# Reviewing a minibinder against NapF

The target is the ferredoxin-type protein NapF from Alphaproteobacteria, and the starting design is a helical minibinder of 69 residues.

Target sequence: MTTQHSRRNFLRGQLSRPEAPLMRPPGAQARFSQLCTGCGDCLRACPEAILIRQPDAPEPALPLVDFSQGACTFCGACAEACETGALRPEAVPDWPWTATITDTCLSLVGISCRACEDACEPRAIRFRLMTGGRAAPTLDPAQCTGCGECAITCPAGAVSFEQRESLTEAVR

Starting design: QKKLRRKVRKASSPKKTIKIALKYLKDDKKMRKKFKKLVKEVLKKLKEMKSPRYRNIYVKYQAHRFLRQ

Backbone model:
């Protein structure tokens, strides 16, 4: 995966590849990596304990959301604990992430599964019947809150997250 | 409080979020009155918002902040 990605960028003529946005905690400002000191207050404040330090990053390793441990309640405790302005409480509702269901979904390879639809309270996920008795998931980004419940319940790890196009710059 | 946070998170609409919070405050007249004032302000702001996603997140955030005090 990583080697394949690097090889593609090399073949494309190599100026700089765009940096992928990182899933910083709710309330994150566009210049998060410049504002955050890595103090860890947001990790300690999260009642759901879903914030981790970015793996394989140079010190200080800055916080990321990890939905493998739980979902976000949008409570804002992380941003209220932040003293540098890297997270702002008033920006918590501007959470820019939505779920994407990838091609490793069990239903797409003929194994019956609706777990993500069942977990999605906004009803942003539905399944459409396909030929051969399989069903394909669809996700409506206008309804998806980006809470991460679908990622927790997916047995195949087939949920990833994309940052919505917005007026703000990508959070790093 | 963990049970309440989970119910608020799982509410599919701003109206459901408000109902859940009011139910948990039914025996506390002072906090219920304060919450109803917050709801008026939230609903006023929601008239200015077009995104169902943003509205849902905004109400959840405001309800959690209120219930945390």
């Amino acid at each position: 995966m990583t080697t394949q990605h690097s090889r593609r960028n090399f073949l494309r003529g190599q100026l700089s590849r765009p940096e992928a946005p990182l899933m910083r905690p709710p309330g994150a400002q566009a210049r998060f990596s410049q504002l955050c000191t890595g103090c860890g207050d947001c990790l300690r404040a999260c009642p759901e304990a879903i914030l981790i330090r970015q793996p394989d990053a140079p010190e200080p390793a800055l916080p990321l959301v990890d939905f493998s441990q739980g979902a976000c309640t949008f409570c804002g405790a992380c941003a209220e604990a932040c003293e540098t302005g890297a997270l702002r409480p008033e920006a918590v509702p501007d959470w820019p992430w939505t779920a994407t269901i990838t091609d490793t979904c069990l239903s797409l390879v003929g194994i019956s599964c609706r777990a993500c639809e069942d977990a999605c309270e906004p009803r942003a996920i539905r399944f459409r019947l396909m030929t051969g008795g399989r069903a394909a998931p669809t996700l409506d980004p206008a309804q998806c809150t980006g809470c991460g419940e679908c990622a927790i319940t997916c047995p195949a790890g087939a949920v990833s997250f994309e940052q919505r196009e917005s007026l703000t710059e990508a959070v790093r | 409080q963990k049970k309440l946070r989970r119910k608020v998170r799982k509410a599919s609409s701003p109206k459901k979020t408000i109902k859940i919070a009011l139910k948990y405050l039914k025996d506390d007249k002072k906090m219920r009155k304060k919450f109803k004032k917050l709801v008026k302000e939230v609903l006023k702001k929601l008239k200015e918002m077009k995104s169902p996603r943003y509205r849902n997140i905004y109400v959840k955030y405001q309800a959690h902040r209120f219930l945390r005090q």

The binder's fourth helix supplies most of the interface, lying along target loops around Thr73–Gly76, Pro93–Trp95 and Ala142–Thr145. Its first helix adds salt bridges to the target's Glu48 and Glu149. All structures and binding effects here come from computation, not measurement.

Each variant is built on the baseline, the best design up to that point. Mutations are always in the binder.

## Y58F

Tyr58, in the fourth helix, rests against the target's Pro93. Relative to the baseline, Y58F leaves the predicted association about the same and is not kept. Phenylalanine still meets Pro93, suggesting that the hydroxyl is dispensable.

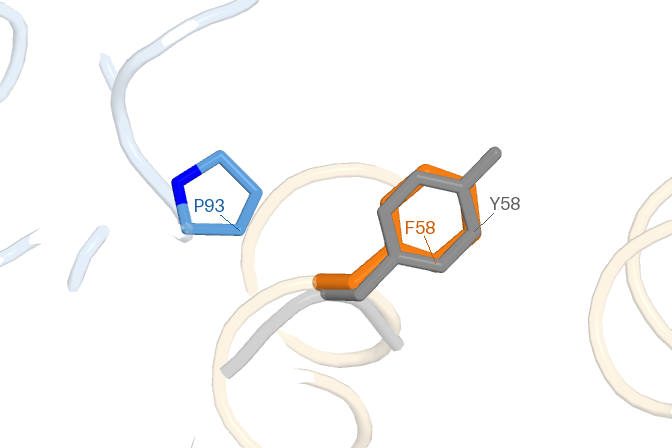
Y58F beside target Pro93, with the old side chain gray, the new one orange and target residues blue. Only one of the repeated predictions is pictured each time, with dashes for its possible hydrogen bonds; the text goes by what most predictions agree on, which may be fewer bonds.

## Y61R

Tyr61 lies against the target's Cys75, Gly76, Pro89, Val92 and Pro93 and hydrogen-bonds to the Pro89 backbone. Y61R yields a binder predicted to grip much less firmly than the baseline. It has no reliable placement and is dropped. A flexible, charged chain probably substitutes poorly for a ring on this largely nonpolar patch.

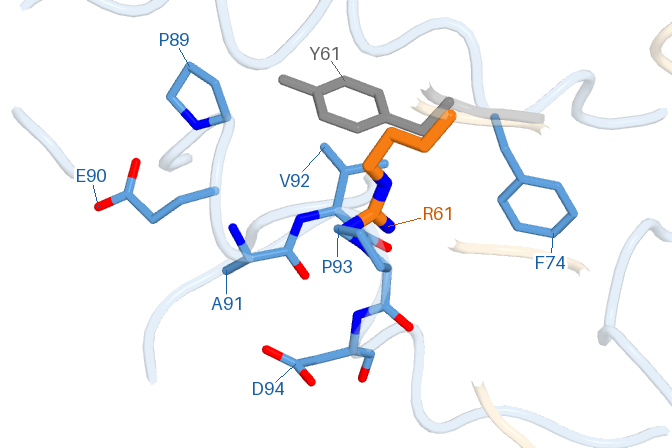
Y61R overlaid on the earlier pose, near target Phe74, Pro89, Val92 and Pro93.

## I57F, Y61H and H64F

Along the same helix, Ile57 touches the target's Phe74, Pro93 and Thr145, Tyr61 covers the Pro89 patch, and His64 hydrogen-bonds to the target's Thr73 backbone. Our model suggests that these mutations hinder recognition, so the baseline stays. The pose is uncertain and no single mutation can be blamed, although phenylalanine cannot make histidine's hydrogen bond.

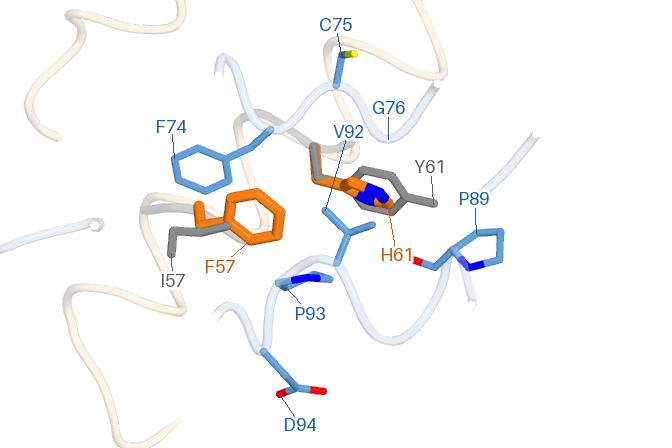
Y61H and I57F overlaid on the earlier pose, near target Phe74, Cys75, Pro89 and Pro93.

## R65K

Arg65 forms a salt bridge with the target's Glu80. Set against the baseline, R65K shows superior predicted binding and becomes the new baseline. Lysine only grazes Glu80, while the binder's Arg9 loses its bridge to target Glu48 and Tyr61 its bond to target Pro89. These contacts do not explain the gain.

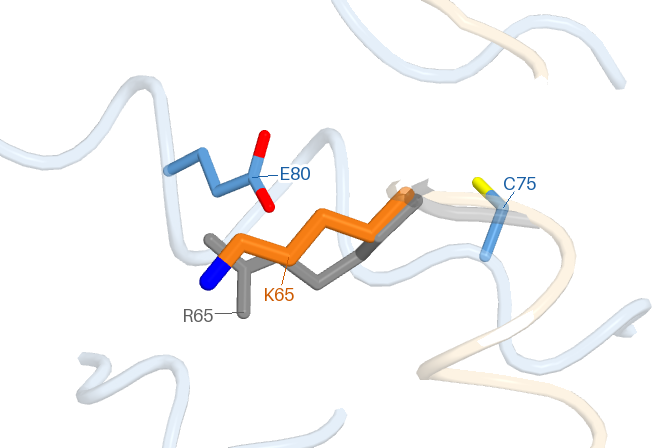
R65K with target Cys75 and Glu80.

## R53K and Y58W

Arg53, early in the fourth helix, hydrogen-bonds to the backbone of the target's Trp95, Trp97, Cys144 and Thr145, while Tyr58 touches target Pro93. The model says this pair leaves the interface about as strong, and it is not adopted. Lysine keeps the Trp95 and Trp97 bonds, and tryptophan still meets Pro93. Another long, positive hydrogen-bond donor appears workable at position 53.

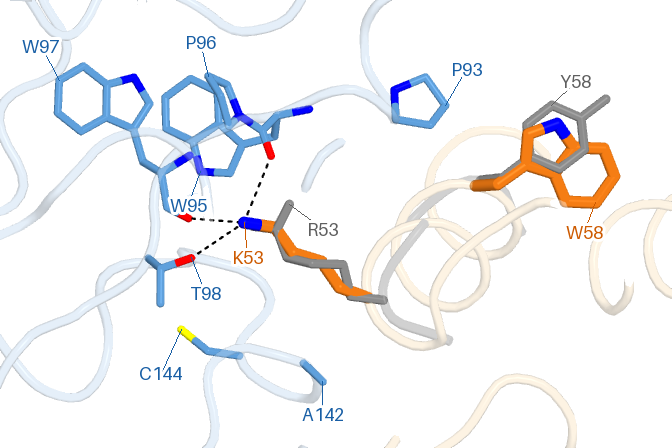
R53K and Y58W with target Pro93, Trp95, Trp97 and Cys144.

## R5G and Y58S

Arg5, in the first helix, touches the target's Pro47 and pairs with its Glu48, and Tyr58 sits against target Pro93. Relative to the baseline, these mutations weaken the predicted association and are discarded. Glycine only brushes target Thr73, while serine still reaches Pro93. The lost salt bridge, glycine's poor helix propensity or the missing ring could each contribute.

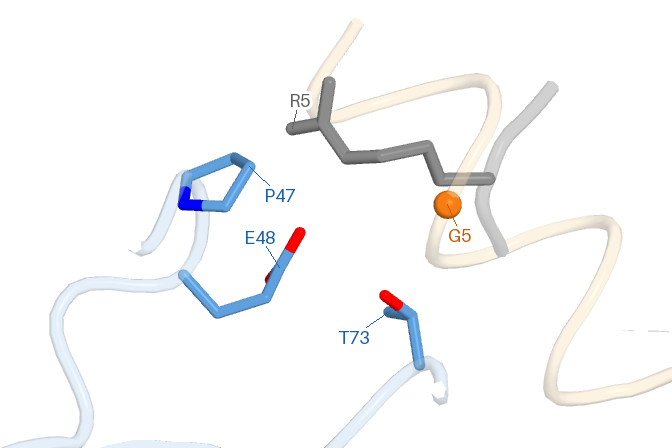
R5G with target Pro47, Glu48 and Thr73.

## Y54W and Y61L

Tyr54 leans on the target's Pro93 and Asp94. Tyr61 covers its usual patch and, in this baseline, hydrogen-bonds to target Glu80. The pair yields a binder expected to grip far less firmly, so the baseline holds. No dependable pose emerges. Leucine may cover the patch poorly, or tryptophan may crowd the loop.

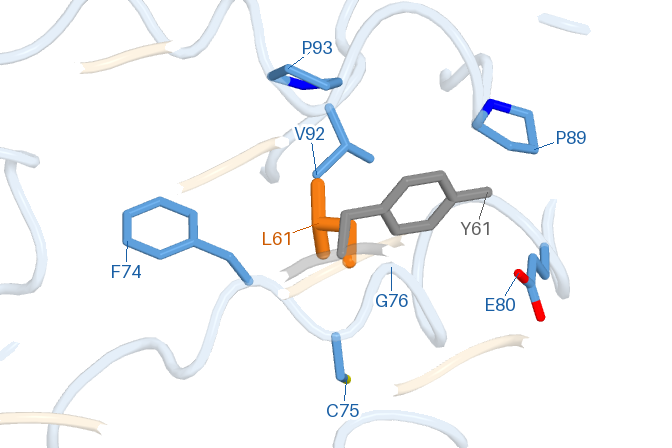
Y61L overlaid on the earlier pose, near target Cys75, Glu80, Pro89 and Val92.

## L43R and H64N

Leu43, in the third helix, makes no lasting target contact. His64 bonds to the target's Thr73 backbone and touches its Cys75. Our model suggests that the pair has little effect on recognition, and it is not kept. Arg43 stays out of the interface, and asparagine preserves both of those contacts, so a small amide seems able to replace the ring.

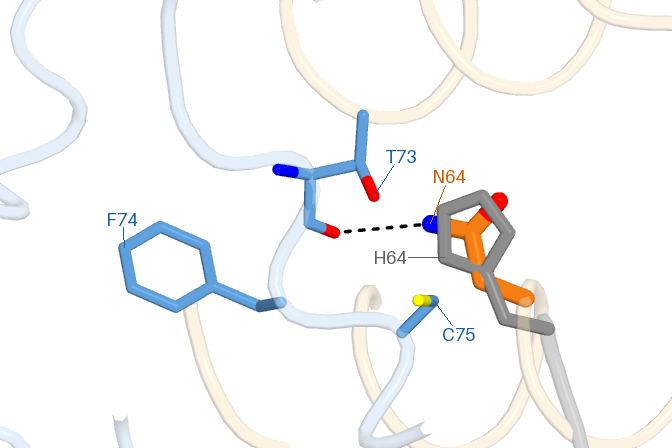
H64N with target Thr73, Phe74 and Cys75.

## R5H, R53Y and R68I

Arg5 pairs with the target's Glu48, and Arg53 bonds to the target backbone around Trp95 and Cys144. Arg68, at the end of the fourth helix, bonds to the target's Cys75 backbone and pairs with its Glu80. Against the baseline, predicted binding is far inferior, and the variant is dropped. Its placement is unresolved, plausibly because several charged anchors disappear together.

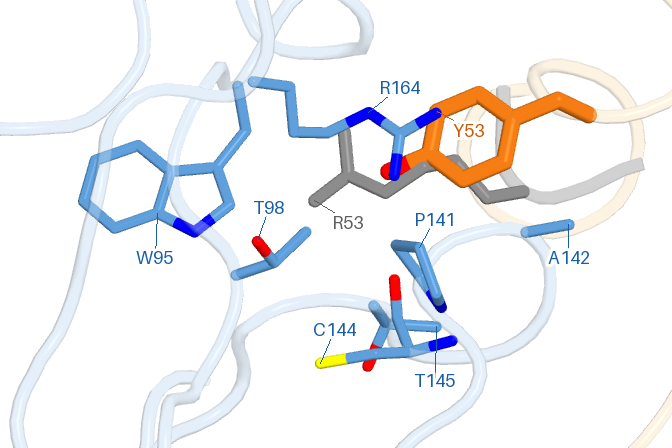
R53Y overlaid on the earlier pose, near target Trp95, Cys144, Thr145 and Arg164.

## R53S, Y54K and I57W

Arg53 supplies hydrogen bonds to the target backbone, Tyr54 touches target Pro93 and Asp94, and Ile57 sits among target Phe74, Pro93 and Thr145. The model says these mutations greatly weaken the interface, so none is retained. Without a trustworthy pose, causes are guesses: serine may be too short, lysine lacks the ring, and tryptophan may be too bulky.

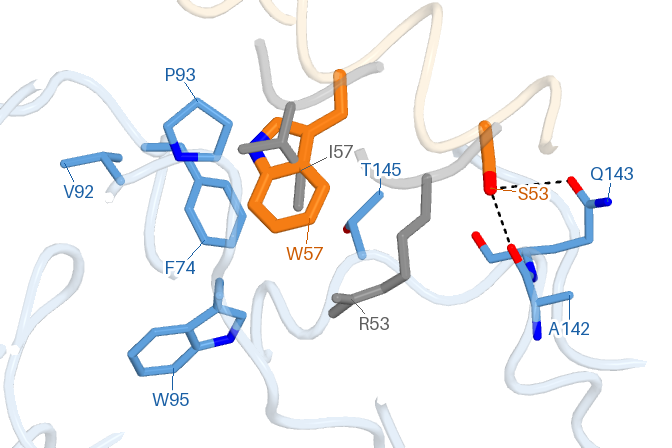
R53S and I57W with target Phe74, Pro93, Trp95 and Thr145.

## V42I and H64Q

Val42, in the third helix, has no consistent target contact, and His64 bonds to the target's Thr73 backbone. Relative to the baseline, the pair strengthens the predicted association, and both mutations carry forward. Glutamine keeps that bond and adds one to the Thr73 side chain, while the binder's Arg9 regains target Glu48. Ile42 stays clear of the target, making glutamine the likelier contributor, though neither mutation is isolated.

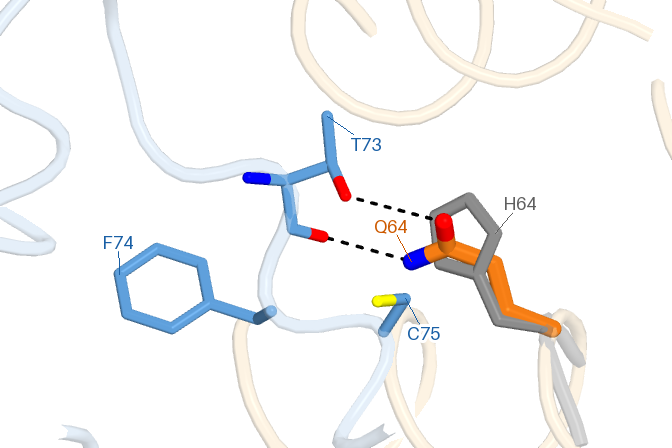
H64Q with target Thr73, Phe74 and Cys75.

## P52R and I57L

Pro52, at the start of the fourth helix, touches the target's Gln143. Ile57 now meets target Phe74, Val92, Pro93 and Thr145. These mutations yield a binder predicted to grip much less firmly, and the baseline stands. Arg52 scarcely reaches Gln143, and leucine loses Val92. The binder's Arg9, Arg53 and Gln64 also lose polar contacts, which may reflect a shift in how it sits.

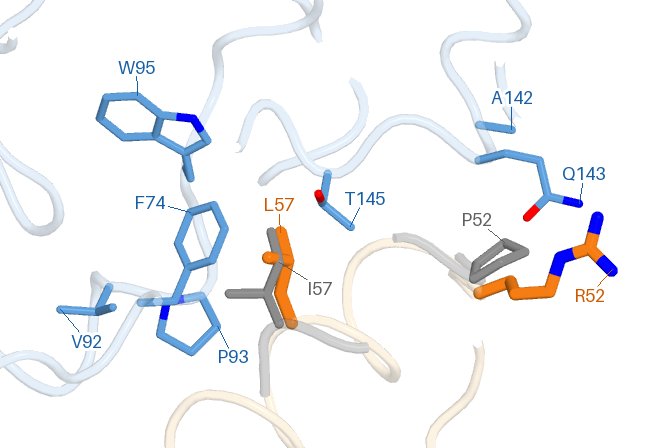
I57L and P52R with target Phe74, Val92, Pro93 and Gln143.

## R53V, Y61F and R68M

Arg53 and Arg68 bond to the target backbone at opposite ends of the fourth helix, with Tyr61 against target Pro89 and Val92 between them. Our model suggests that this set severely hinders recognition, and it is discarded. No convincing pose remains. Valine and methionine cannot reproduce the arginines' hydrogen bonds, so the result says little about phenylalanine at position 61.

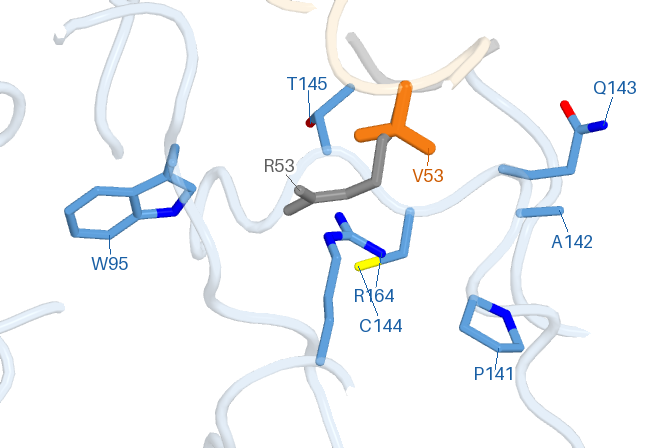
R53V with target Trp95, Ala142, Cys144 and Thr145.

## K10N, Q64Y and R68N

Lys10, in the first helix, touches the target's Glu121. Gln64 bonds to target Thr73, and Arg68 engages target Cys75 and Glu80. Compared with the baseline, computed binding is far inferior, and the variant is set aside. The pose is doubtful, but lost positive charge near the glutamates and extra bulk at position 64 are both plausible causes.

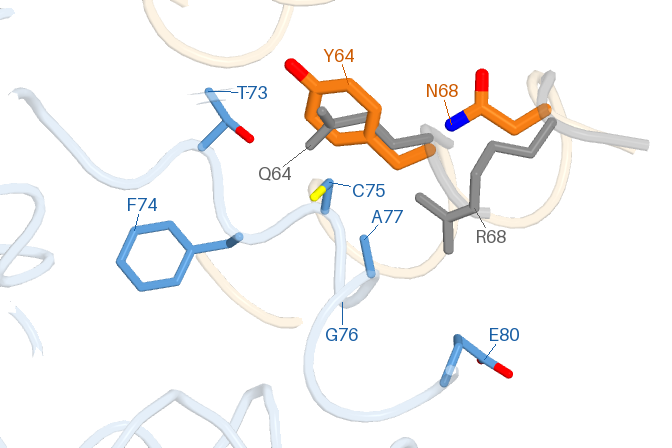
Q64Y and R68N with target Thr73, Cys75 and Glu80.

## Q64R

Gln64 bonds to both the backbone and side chain of the target's Thr73 and touches its Cys75. The model says Q64R sharply weakens the interface, so glutamine stays. The variant cannot be placed reliably. Arginine also donates hydrogen bonds, so its length or charge is probably what suits this site poorly.

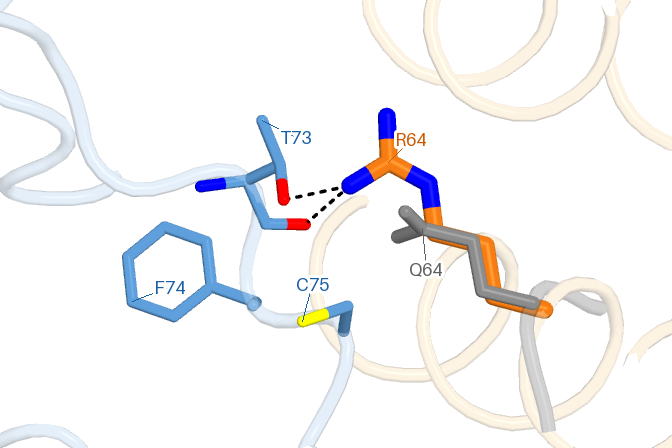
Q64R with target Thr73, Phe74 and Cys75.

## R5Y, Q64W and R68Y

Arg5 and Arg68 pair with the target's Glu48 and Glu80, respectively, and Gln64 bonds to its Thr73. Relative to the baseline, these aromatic substitutions greatly weaken the predicted association and are dropped. No settled pose is found. The rings cannot form salt bridges, and tryptophan may crowd the Thr73 loop.

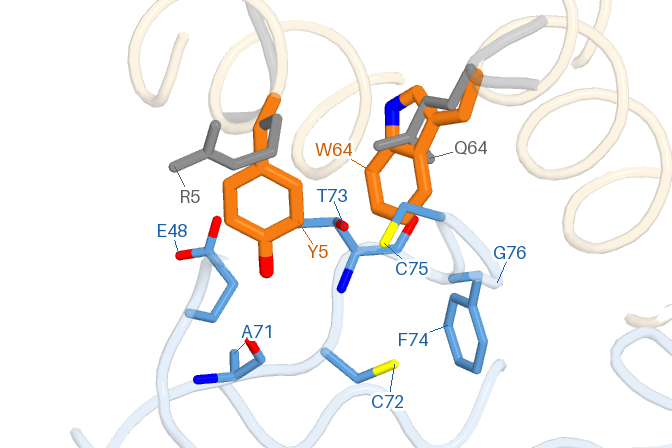
Q64W and R5Y overlaid on the earlier pose, near target Glu48, Thr73 and Cys75.

## I57L

Ile57 nestles among the target's Phe74, Val92, Pro93 and Thr145. On its own, I57L yields a binder expected to grip less firmly than the baseline, so isoleucine stays. Leucine again loses Val92, the binder's Arg9 loses target Glu48, and Gln64 loses its bond to the side chain of target Thr73. Since the two residues are isomers, shape probably matters here.

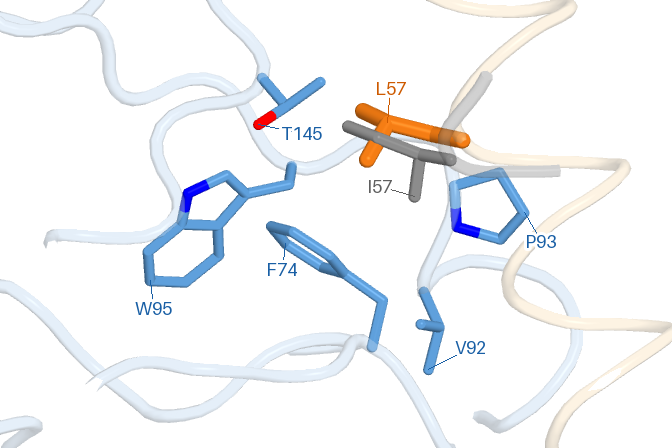
I57L with target Phe74, Val92, Pro93 and Thr145.

## K10R, M31R and P52R

Lys10 touches the target's Glu121 and Pro52 its Gln143, while Met31, in the third helix, has no regular target contact. Our model suggests that these mutations enhance recognition, and all are kept. Arg10 forms salt bridges with target Glu121 and Glu149, Arg52 lies against Gln143, and Arg31 stays off the interface. The new bridges are the most apparent explanation, although credit cannot be divided.

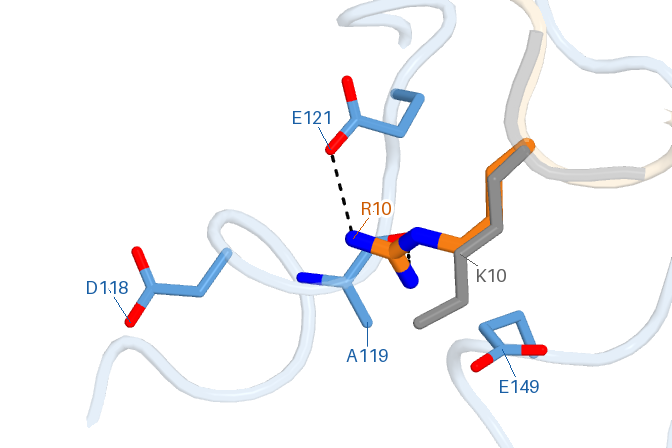
K10R with target Asp118, Glu121 and Glu149.

## The final design

The best design carries K10R, M31R, V42I, P52R, H64Q and R65K. Its predicted binding is far better than the starting design's, and its interface is modelled with confidence.

Final sequence: QKKLRRKVRRASSPKKTIKIALKYLKDDKKRRKKFKKLVKEILKKLKEMKSRRYRNIYVKYQAQKFLRQ

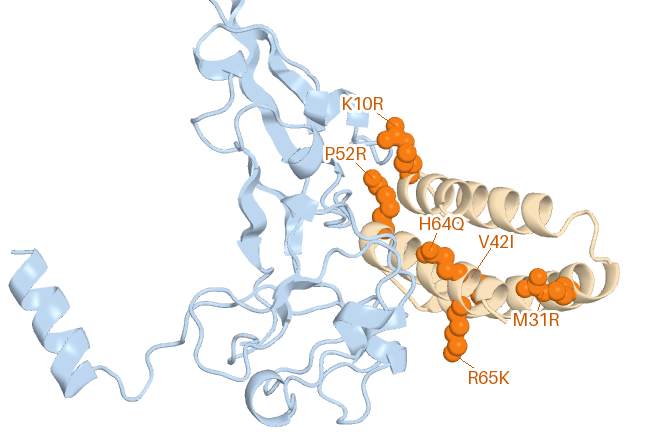
The final complex, with the target pale blue, the binder pale orange and side chains that differ from the start as orange spheres.

## What NapF wants from a binder

The predictions favor a nonpolar center on the fourth helix: isoleucine at position 57 against the target's Phe74 and Pro93, and tyrosine at 61 against its Pro89 and Val92. Binder Tyr54 and Tyr58 flank target Pro93, and position 58 appears to accept other aromatic rings.

Around that center, they favor donors to the target's exposed backbone. Position 53 suits arginine, with lysine apparently tolerated. Position 64 suits a modest polar side chain, preferably glutamine, beside target Thr73. Arginine at 68 reaches target Cys75 and Glu80, whereas position 65 does better with lysine despite giving up its salt bridge. On the first helix, arginines at 5, 9 and 10 complement the target's Glu48, Glu121 and Glu149.

The clearest mutations to avoid are I57L, Y61R and Q64R, each predicted to weaken binding on its own. Large aromatics at 64 and uncharged replacements at 5, 53 or 68 also look unfavorable, though that evidence comes only from combined mutations.